A lone arginine stands on a helix in this binding site, the only positive side chain among acidic and hydrophobic neighbours. It belongs to the target, a YCII-related domain-containing protein from Emcibacteraceae, and the binder is a nanobody. Every structure and binding effect here is computed, not measured, and may be mistaken.

Target sequence: MNRYEVAIYNEAVRQAYAEGKKHPNYDKAWGDLRYLEVEAESEEDALRIVEKHHPPRHGFIIGDIMLLKEFID

Starting nanobody: QVQLVESGGGVVQAGGSLRLSCAASGSTFRIIVMAWYRQAPGNVRRLVAAILTILGSTNYEDSVRGRFTISRDNAENTVSLQMNSLKPEDTAIYYCNVMLRNLATRGADESWGQGTQVTVSS

A model of the two together, with the target as the first chain:
Amino acid sequence: MNRYEVAIYNEAVRQAYAEGKKHPNYDKAWGDLRYLEVEAESEEDALRIVEKHHPPRHGFIIGDIMLLKEFID
Amino acid sequence: QVQLVESGGGVVQAGGSLRLSCAASGSTFRIIVMAWYRQAPGNVRRLVAAILTILGSTNYEDSVRGRFTISRDNAENTVSLQMNSLKPEDTAIYYCNVMLRNLATRGADESWGQGTQVTVSS
Repeated sequence: MNRYEVAIYNEAVRQAYAEGKKHPNYDKAWGDLRYLEVEAESEEDALRIVEKHHPPRHGFIIGDIMLLKEFID
Repeated sequence: QVQLVESGGGVVQAGGSLRLSCAASGSTFRIIVMAWYRQAPGNVRRLVAAILTILGSTNYEDSVRGRFTISRDNAENTVSLQMNSLKPEDTAIYYCNVMLRNLATRGADESWGQGTQVTVSS
């Protein structure tokens, strides 16, 4: 089990804000990068967990992933 | 602080090609996304293409897909946009954009280039 940091933002929110509109489901702050901490077995597993809650079809884009800490159970 | 230097704009006939380049310089940051946006007269600025630094994934506006290619130099913080089969509708000011993490503050930040004019004549 490892700890990862995932950089994520929502491009649909960025575009809506640039057009002077509000996104119907996500606040304006999602147009900026956010960092999520995720515990997972691997990088691929961490990405899958994040995409489950922040699906690409809703405009979310994962920009980076970094291993913060490695644990061995 | 990130500084962006854009180059490669100009005037070209329809069907022609141009290559834009943008170099990011500075210290104490990690670039997460490098992108090109464009703004035509009377319109809002819109995403043209983005490249993600780690996964190498790219994203394109539908109208440029297959004609434009975004690429990044792995050894340098430089992004390029190869623009082929240019149309008059591609006429705009093109802006380089980076989204980054400030390593000192751990906060998110963003920087924009000055813009470079691309004009496609009929």

Numbering runs sequentially along each chain, with no antibody scheme. Mutations are always in the binder, whose binding loops are CDR1, CDR2 and CDR3. Each variant is compared with its parent, the best design so far.

## Position 103

Leu103 in CDR3 has no steady target contact. Were the binder to carry leucine 103 to proline, how would it fare?

Prediction: Likely worse than the parent. The model cannot place it reliably. Contacts do not explain this, though proline may restrict the loop's shape.

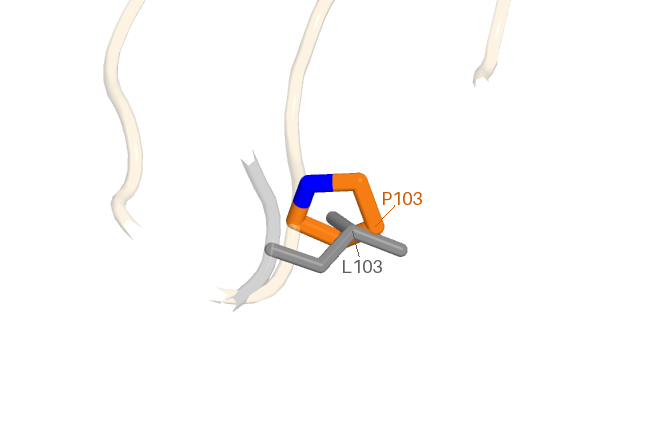
Leucine 103 to proline, with no target residue near enough to draw; close-ups show old side chains in gray, new ones in orange and target residues in blue. Here and below, any dashes link polar atoms that lie close in one sampled model; the text follows the consensus of the predictions, so the two can differ.

## Position 110

Glu110 in CDR3 forms a salt bridge with target Arg14, close to the like-charged Asp32. Is glutamate 110 to aspartate a gain or a loss for binding?

Prediction: Seemingly a large loss, with no dependable binding geometry. Aspartate keeps the charge but is one carbon shorter, so reach probably matters.

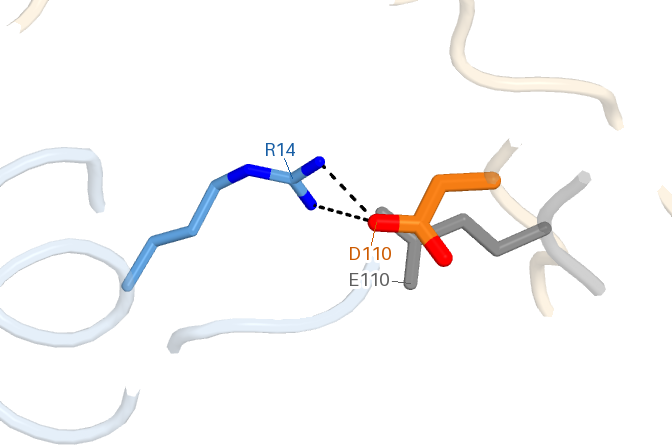
Glutamate 110 to aspartate, with target Arg14.

## Positions 33, 99, 105 and 110

Val33 in CDR1 rests on target Tyr9. In CDR3, Met99 lies against target Tyr9, Arg14, Asp32 and Leu33, Thr105 has no steady partner, and Glu110 pairs with Arg14. Do valine 33 to isoleucine, methionine 99 to leucine, threonine 105 to arginine and glutamate 110 to aspartate together impair binding?

Prediction: Yes, severely, and the placement is uncertain. Asp110 is very costly alone, so the other mutations cannot be judged here.

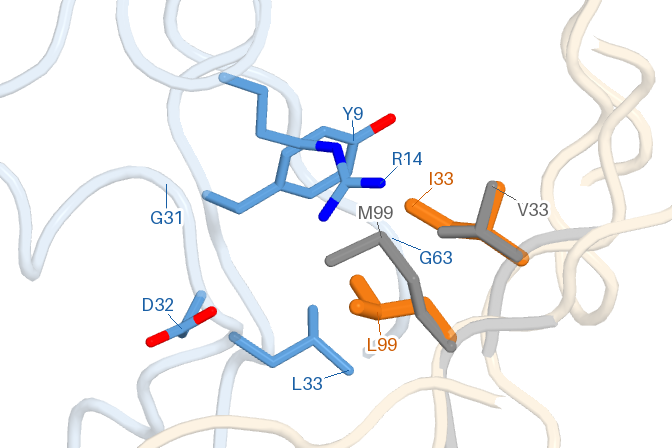
Methionine 99 to leucine and valine 33 to isoleucine, overlaid on the parent's pose near target Tyr9, Arg14 and Leu33.

## Position 106

Arg106 in CDR3 makes a salt bridge with target Glu5. Is the arginine 106 to histidine variant a stronger binder?

Prediction: No, it should bind about as well. His106 only grazes target Tyr35. The bridge seems dispensable, perhaps because binder Arg101 also pairs with Glu5.

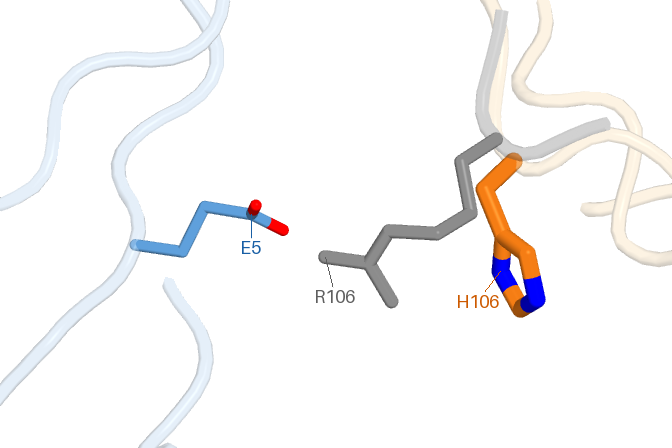
Arginine 106 to histidine, with target Glu5.

## Position 106 again

The parent still has Arg106 paired with target Glu5. Suppose arginine 106 to serine were present. Would the nanobody become a poorer binder?

Prediction: No, a better one, and it becomes the parent. Ser106 merely brushes target Tyr35, while Ile54 in CDR2 gains contact with target Ile65. The benefit may come from that distant adjustment, since serine itself adds little contact.

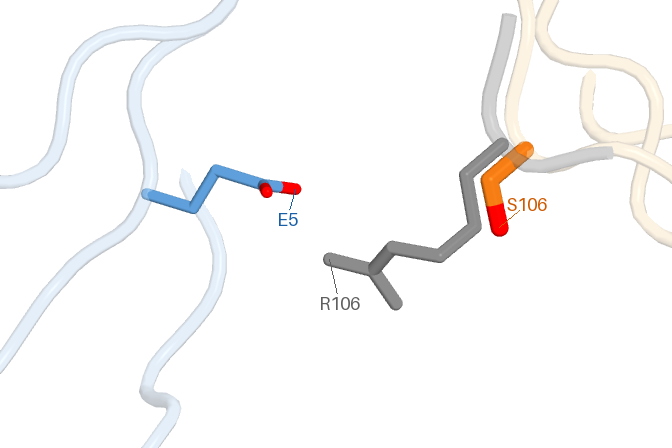
Arginine 106 to serine, with target Glu5.

## Positions 33, 52, 99 and 103

Leu52 in CDR2 covers target Ile61 and Gly63. Val33 and Met99 both meet target Tyr9, and Leu103 has no steady partner. If we introduced valine 33 to isoleucine, leucine 52 to glutamine, methionine 99 to leucine and leucine 103 to proline, should we expect improvement?

Prediction: No, expect a steep decline, with no reliable fit. Polar glutamine may suit the hydrophobic strand surface poorly, but this variant does not isolate it.

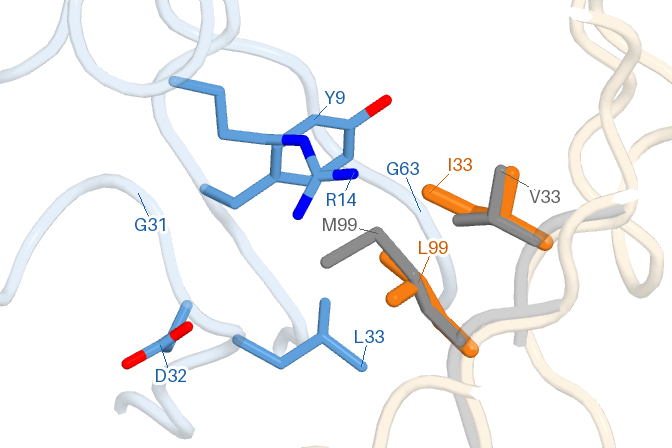
Methionine 99 to leucine and valine 33 to isoleucine, laid onto the parent's pose beside target Tyr9, Arg14 and Leu33.

## Position 33

Val33 sits against the ring of target Tyr9. With valine 33 to phenylalanine, how would the binder compare with its parent?

Prediction: Likely worse, and its position on the target is unclear. A rigid aromatic ring may be too bulky for this space.

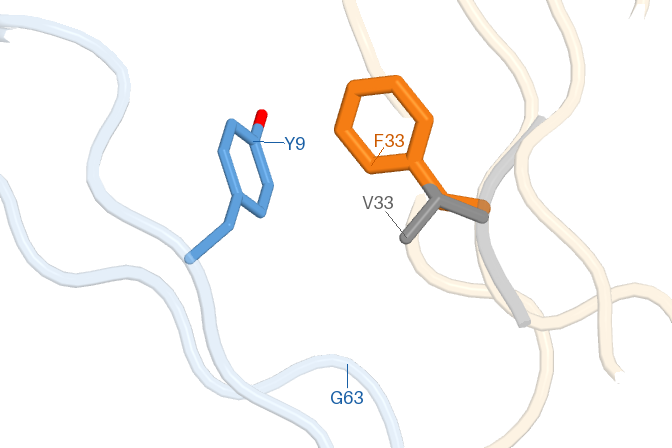
Valine 33 to phenylalanine, with target Tyr9 and Gly63.

## Positions 52, 97, 101 and 110

Leu52 covers target Ile61 and Gly63. In CDR3, Asn97 skims target Arg14, Arg101 bridges to Glu5 and leans on Tyr35, and Glu110 pairs with Arg14. Is combining leucine 52 to glutamate, asparagine 97 to leucine, arginine 101 to glycine and glutamate 110 to proline a gain or a loss?

Prediction: Seemingly a heavy loss, without a trustworthy pose. The set removes salt-bridging side chains and puts a charge at a hydrophobic contact; any of this could contribute.

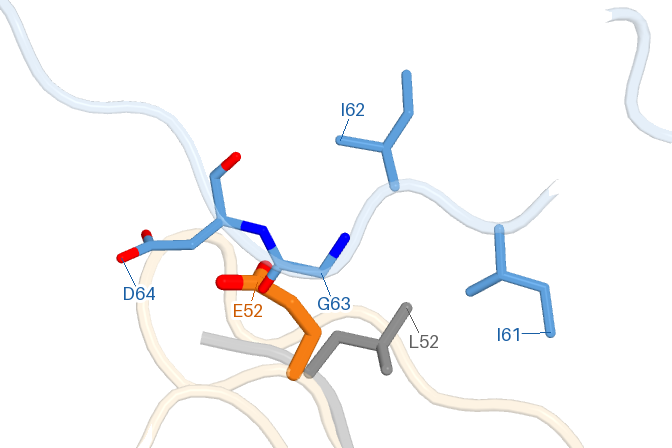
Leucine 52 to glutamate, overlaid on the parent's pose along target Ile61 to Asp64.

## Positions 52, 56, 99 and 106

Leu52 meets target Ile61 and Gly63, while Gly56 in CDR2 has no steady contact. Met99 lies among target Tyr9, Arg14, Asp32 and Leu33, and Ser106 brushes Tyr35. Do leucine 52 to arginine, glycine 56 to aspartate, methionine 99 to isoleucine and serine 106 to arginine impair binding?

Prediction: Yes, greatly, and no convincing complex emerges. Burying a charge at 52 is a plausible cause, but the effects cannot be separated.

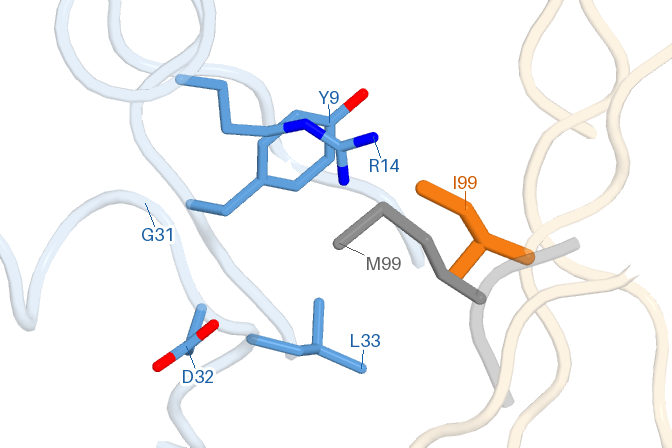
Methionine 99 to isoleucine, with target Tyr9, Arg14, Asp32 and Leu33.

## Position 32

Ile32 in CDR1 nestles against target Leu33, Gly63 and Asp64. Is the isoleucine 32 to leucine variant a stronger binder?

Prediction: No, a weaker one, of uncertain placement. Leucine is equally large but branches farther from the backbone, suggesting that shape matters here.

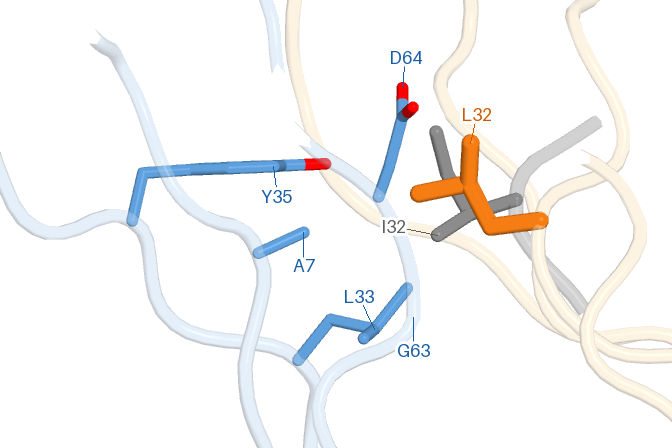
Isoleucine 32 to leucine, with target Leu33, Gly63 and Asp64.

## Position 101

Arg101 pairs with target Glu5 and lies against Tyr35. Suppose arginine 101 to leucine were present. Would binding become poorer?

Prediction: Yes, much poorer, with no settled pose. Leucine cannot form the salt bridge, and with Ser106 in the parent, Glu5 is probably left without a partner.

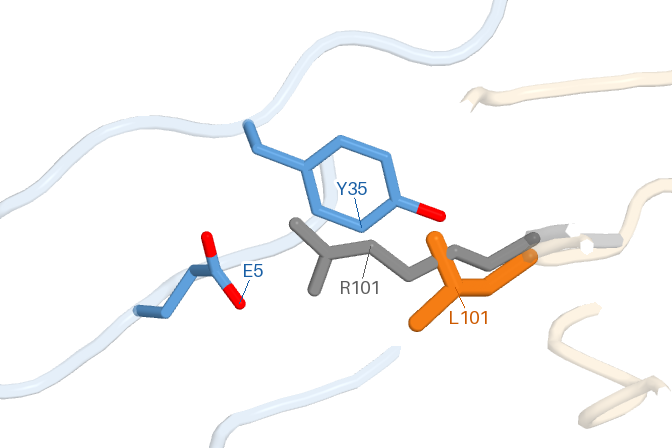
Arginine 101 to leucine, with target Glu5 and Tyr35.

## Position 55

Leu55 in CDR2 makes no lasting target contact. If we introduced leucine 55 to tryptophan, should we expect the binder to improve?

Prediction: Yes, a large improvement is expected, and this becomes the parent. Trp55 hydrogen-bonds to target Glu43 and rests on Leu47, while binder Asn97 gains a hydrogen bond to target Arg14. The long indole ring, with its NH donor, appears to suit a helix offering both hydrophobic and acidic side chains.

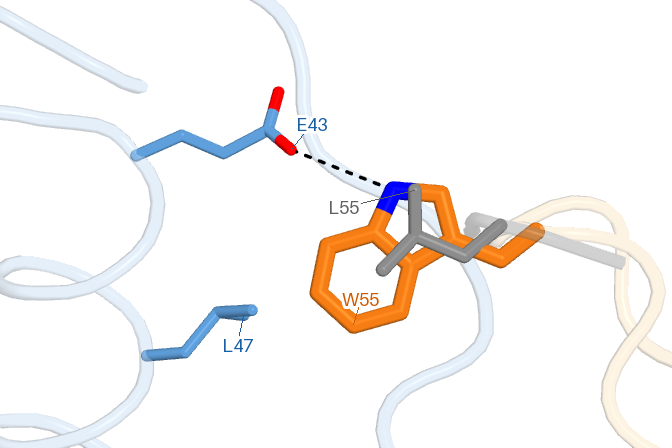
Leucine 55 to tryptophan, with target Glu43 and Leu47.

## Position 52

In this parent, Leu52 rests on target Ile61. Were the binder to carry leucine 52 to glutamine, how would it fare?

Prediction: Likely far worse. Gln52 touches target Ile61 and Gly63, but binder Thr53 loses its backbone hydrogen bond to Gly63 and its contact with Asp64, and Ile54 leaves target Leu47. A polar side chain here seems to unsettle CDR2's fit along the strand.

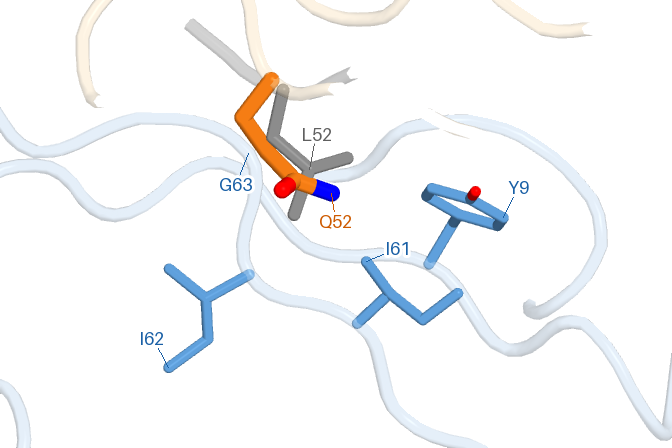
Leucine 52 to glutamine, with target Tyr9, Ile61 and Gly63.

## Position 110 again

Glu110 still bridges to target Arg14, with Asp32 nearby. Is glutamate 110 to lysine a gain or a loss?

Prediction: Seemingly a major loss, and the model finds no firm placement. Lysine might complement Asp32, but it would repel Arg14. Together with the aspartate result, this suggests the position needs both negative charge and length.

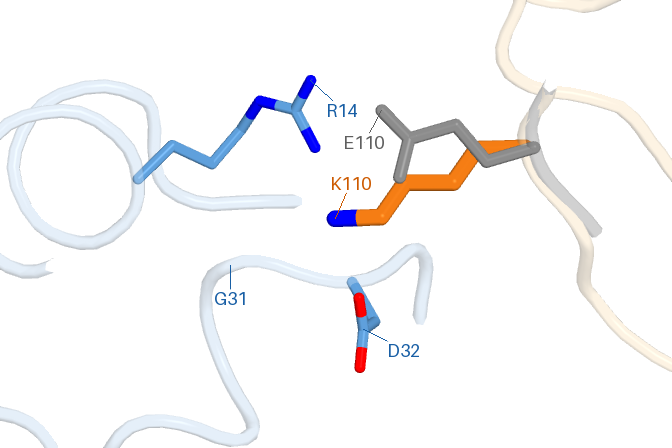
Glutamate 110 to lysine, overlaid on the parent's pose near target Arg14 and Asp32.

## Position 32 again

Ile32 fills the space by target Leu33, Gly63 and Asp64. Does isoleucine 32 to glycine impair binding?

Prediction: Yes, severely. Gly32 hardly reaches those residues. Binder Leu52 gains contact with target Ile62, but Ile54 loses Leu47, Ile62 and its backbone hydrogen bond to Gly63. Ile32 thus appears to support the neighbouring loop as well as making its own contacts.

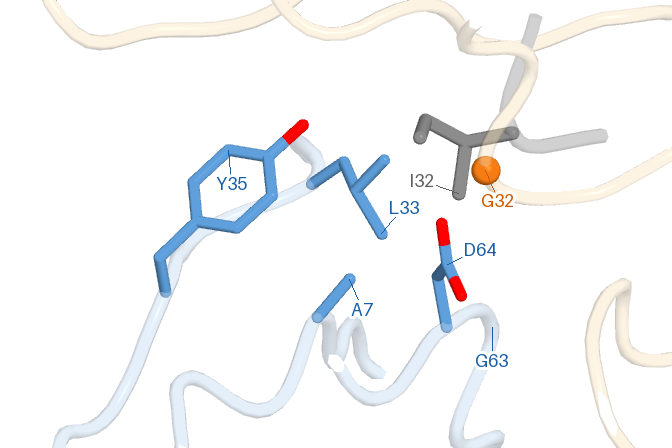
Isoleucine 32 to glycine, with target Leu33, Gly63 and Asp64.

## Positions 33, 99, 103 and 106

Val33 touches target Tyr9, and Met99 touches Tyr9, Arg14, Asp32 and Leu33. Leu103 has no steady contact, and Ser106 grazes target Tyr35. Is a variant with valine 33 to isoleucine, methionine 99 to arginine, leucine 103 to proline and serine 106 to arginine a stronger binder?

Prediction: Yes, stronger, and the whole set passes into the new parent. Ile33 and Arg99 each contact target Tyr9 and Leu33, although Arg99 sits near the like-charged Arg14. Pro103 stays clear of the target, and Arg106 only skims Tyr35. Binder Leu52 regains target Gly63, while Asn97 loses its hydrogen bond to Arg14.

Fuller packing around Tyr9 and Leu33 may help, but no single mutation can take the credit. Pro103 alone is unfavourable in the starting design, so context evidently matters.

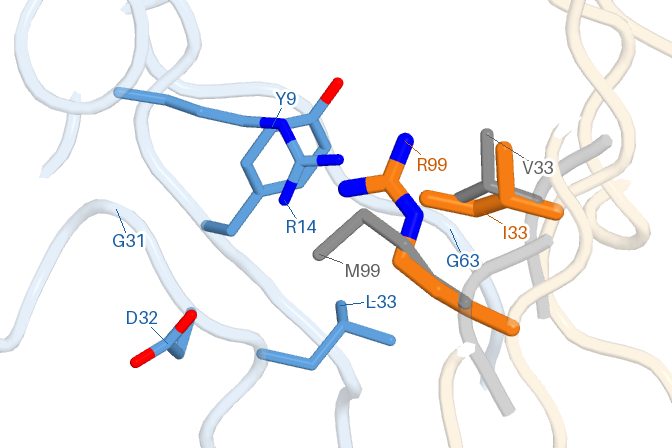
Methionine 99 to arginine and valine 33 to isoleucine, with target Tyr9, Arg14, Asp32 and Leu33.

## Position 52 again

Leu52 lies over target Ile61 and Gly63. Suppose leucine 52 to isoleucine were present. Would the nanobody become a poorer binder?

Prediction: Yes, a poorer one. Ile52 keeps Gly63 but misses Ile61. Binder Trp55 gains target Ile62, Asp64 and Ile65, yet Thr53 loses its backbone bond to Gly63, Arg30 leaves target Met66, and Ile33 leaves target Leu33. Hydrophobicity alone seems insufficient, as the different branching probably shifts the loop.

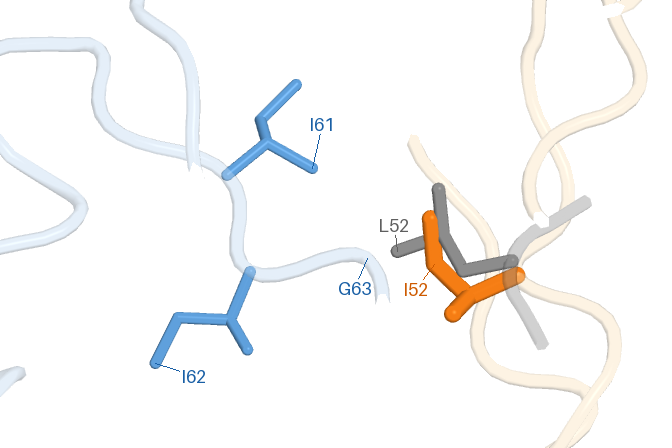
Leucine 52 to isoleucine, with target Ile61, Ile62 and Gly63.

## Positions 33, 52, 100 and 101

Ile33 meets target Tyr9 and Leu33, and Leu52 meets Ile61 and Gly63. In CDR3, Leu100 brushes target Tyr35, while Arg101 lies against it and bridges to Glu5. If we introduced isoleucine 33 to threonine, leucine 52 to methionine, leucine 100 to isoleucine and arginine 101 to tyrosine, should we expect improvement?

Prediction: No, expect a sharp decline, with the pose in doubt. Losing the charge at 101 fits the earlier leucine result, though the other mutations may share responsibility.

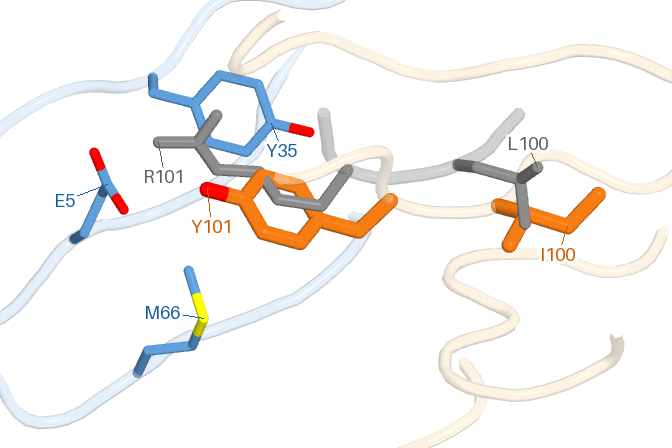
Arginine 101 to tyrosine and leucine 100 to isoleucine, with target Glu5, Tyr35 and Met66.

## Positions 30, 59, 97 and 108

Arg30 in CDR1 forms a salt bridge with target Asp64 and touches Met66. Asn59 in CDR2 grazes target Ile61; in CDR3, Asn97 skims Arg14 and Ala108 rests on Leu33. How would the binder fare with arginine 30 to histidine, asparagine 59 to valine, asparagine 97 to lysine and alanine 108 to glycine?

Prediction: Likely far worse, with no reliable placement. A lost bridge to Asp64, a positive charge beside Arg14 and thinner cover for Leu33 are all possible causes, none tested alone.

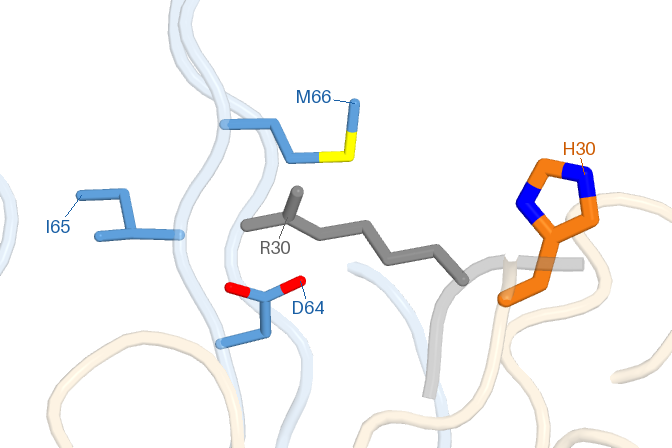
Arginine 30 to histidine, overlaid on the parent's pose near target Asp64, Ile65 and Met66.

## What the target wants

The best design carries valine 33 to isoleucine, leucine 55 to tryptophan, methionine 99 to arginine and leucine 103 to proline, with position 106 back at its original arginine. It has a confidently modelled interface and is predicted to bind far better than the start.

Final nanobody: QVQLVESGGGVVQAGGSLRLSCAASGSTFRIIIMAWYRQAPGNVRRLVAAILTIWGSTNYEDSVRGRFTISRDNAENTVSLQMNSLKPEDTAIYYCNVRLRNPATRGADESWGQGTQVTVSS

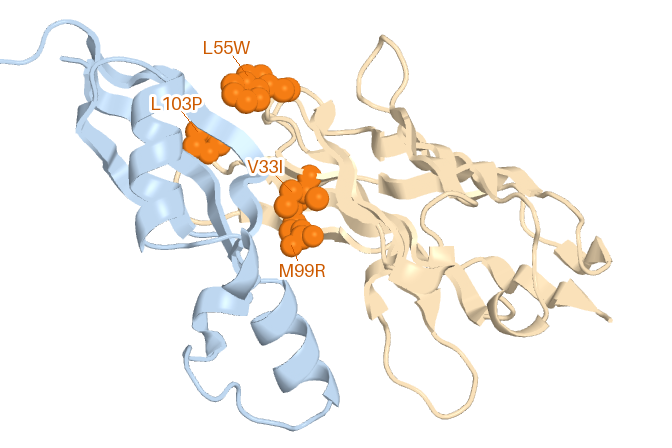
The whole final complex, with the target pale blue, the binder pale orange and side chains that differ from the start as orange spheres.

The predictions favour closely fitted hydrophobic side chains over the target's strands: binder Ile32 by Leu33 and Gly63, and Leu52 over Ile61 and Gly63. Both appear to help hold CDR2, where Thr53 and Ile54 make backbone hydrogen bonds to target Gly63. Tryptophan at 55 extends the interface to target Leu47, though its bond to Glu43 does not persist in the final model. Against target Tyr9 they favour valine or isoleucine at 33, with a long side chain, methionine or arginine, at 99.

Among charges, they favour Glu110 facing target Arg14 and Arg101 facing Glu5, whereas the bridge from 106 is dispensable. Binder Arg30 pairs with target Asp64, and the framework adds Tyr37 bonding to Glu11 and Arg14 and Arg46 pairing with Glu19, but none of these is tested individually.

The predictions argue against shortening or reversing the charge at 110, removing it at 101, a polar residue at 52, phenylalanine at 33 and glycine at 32. Even exchanging leucine and isoleucine at 32 or 52 is expected to weaken binding.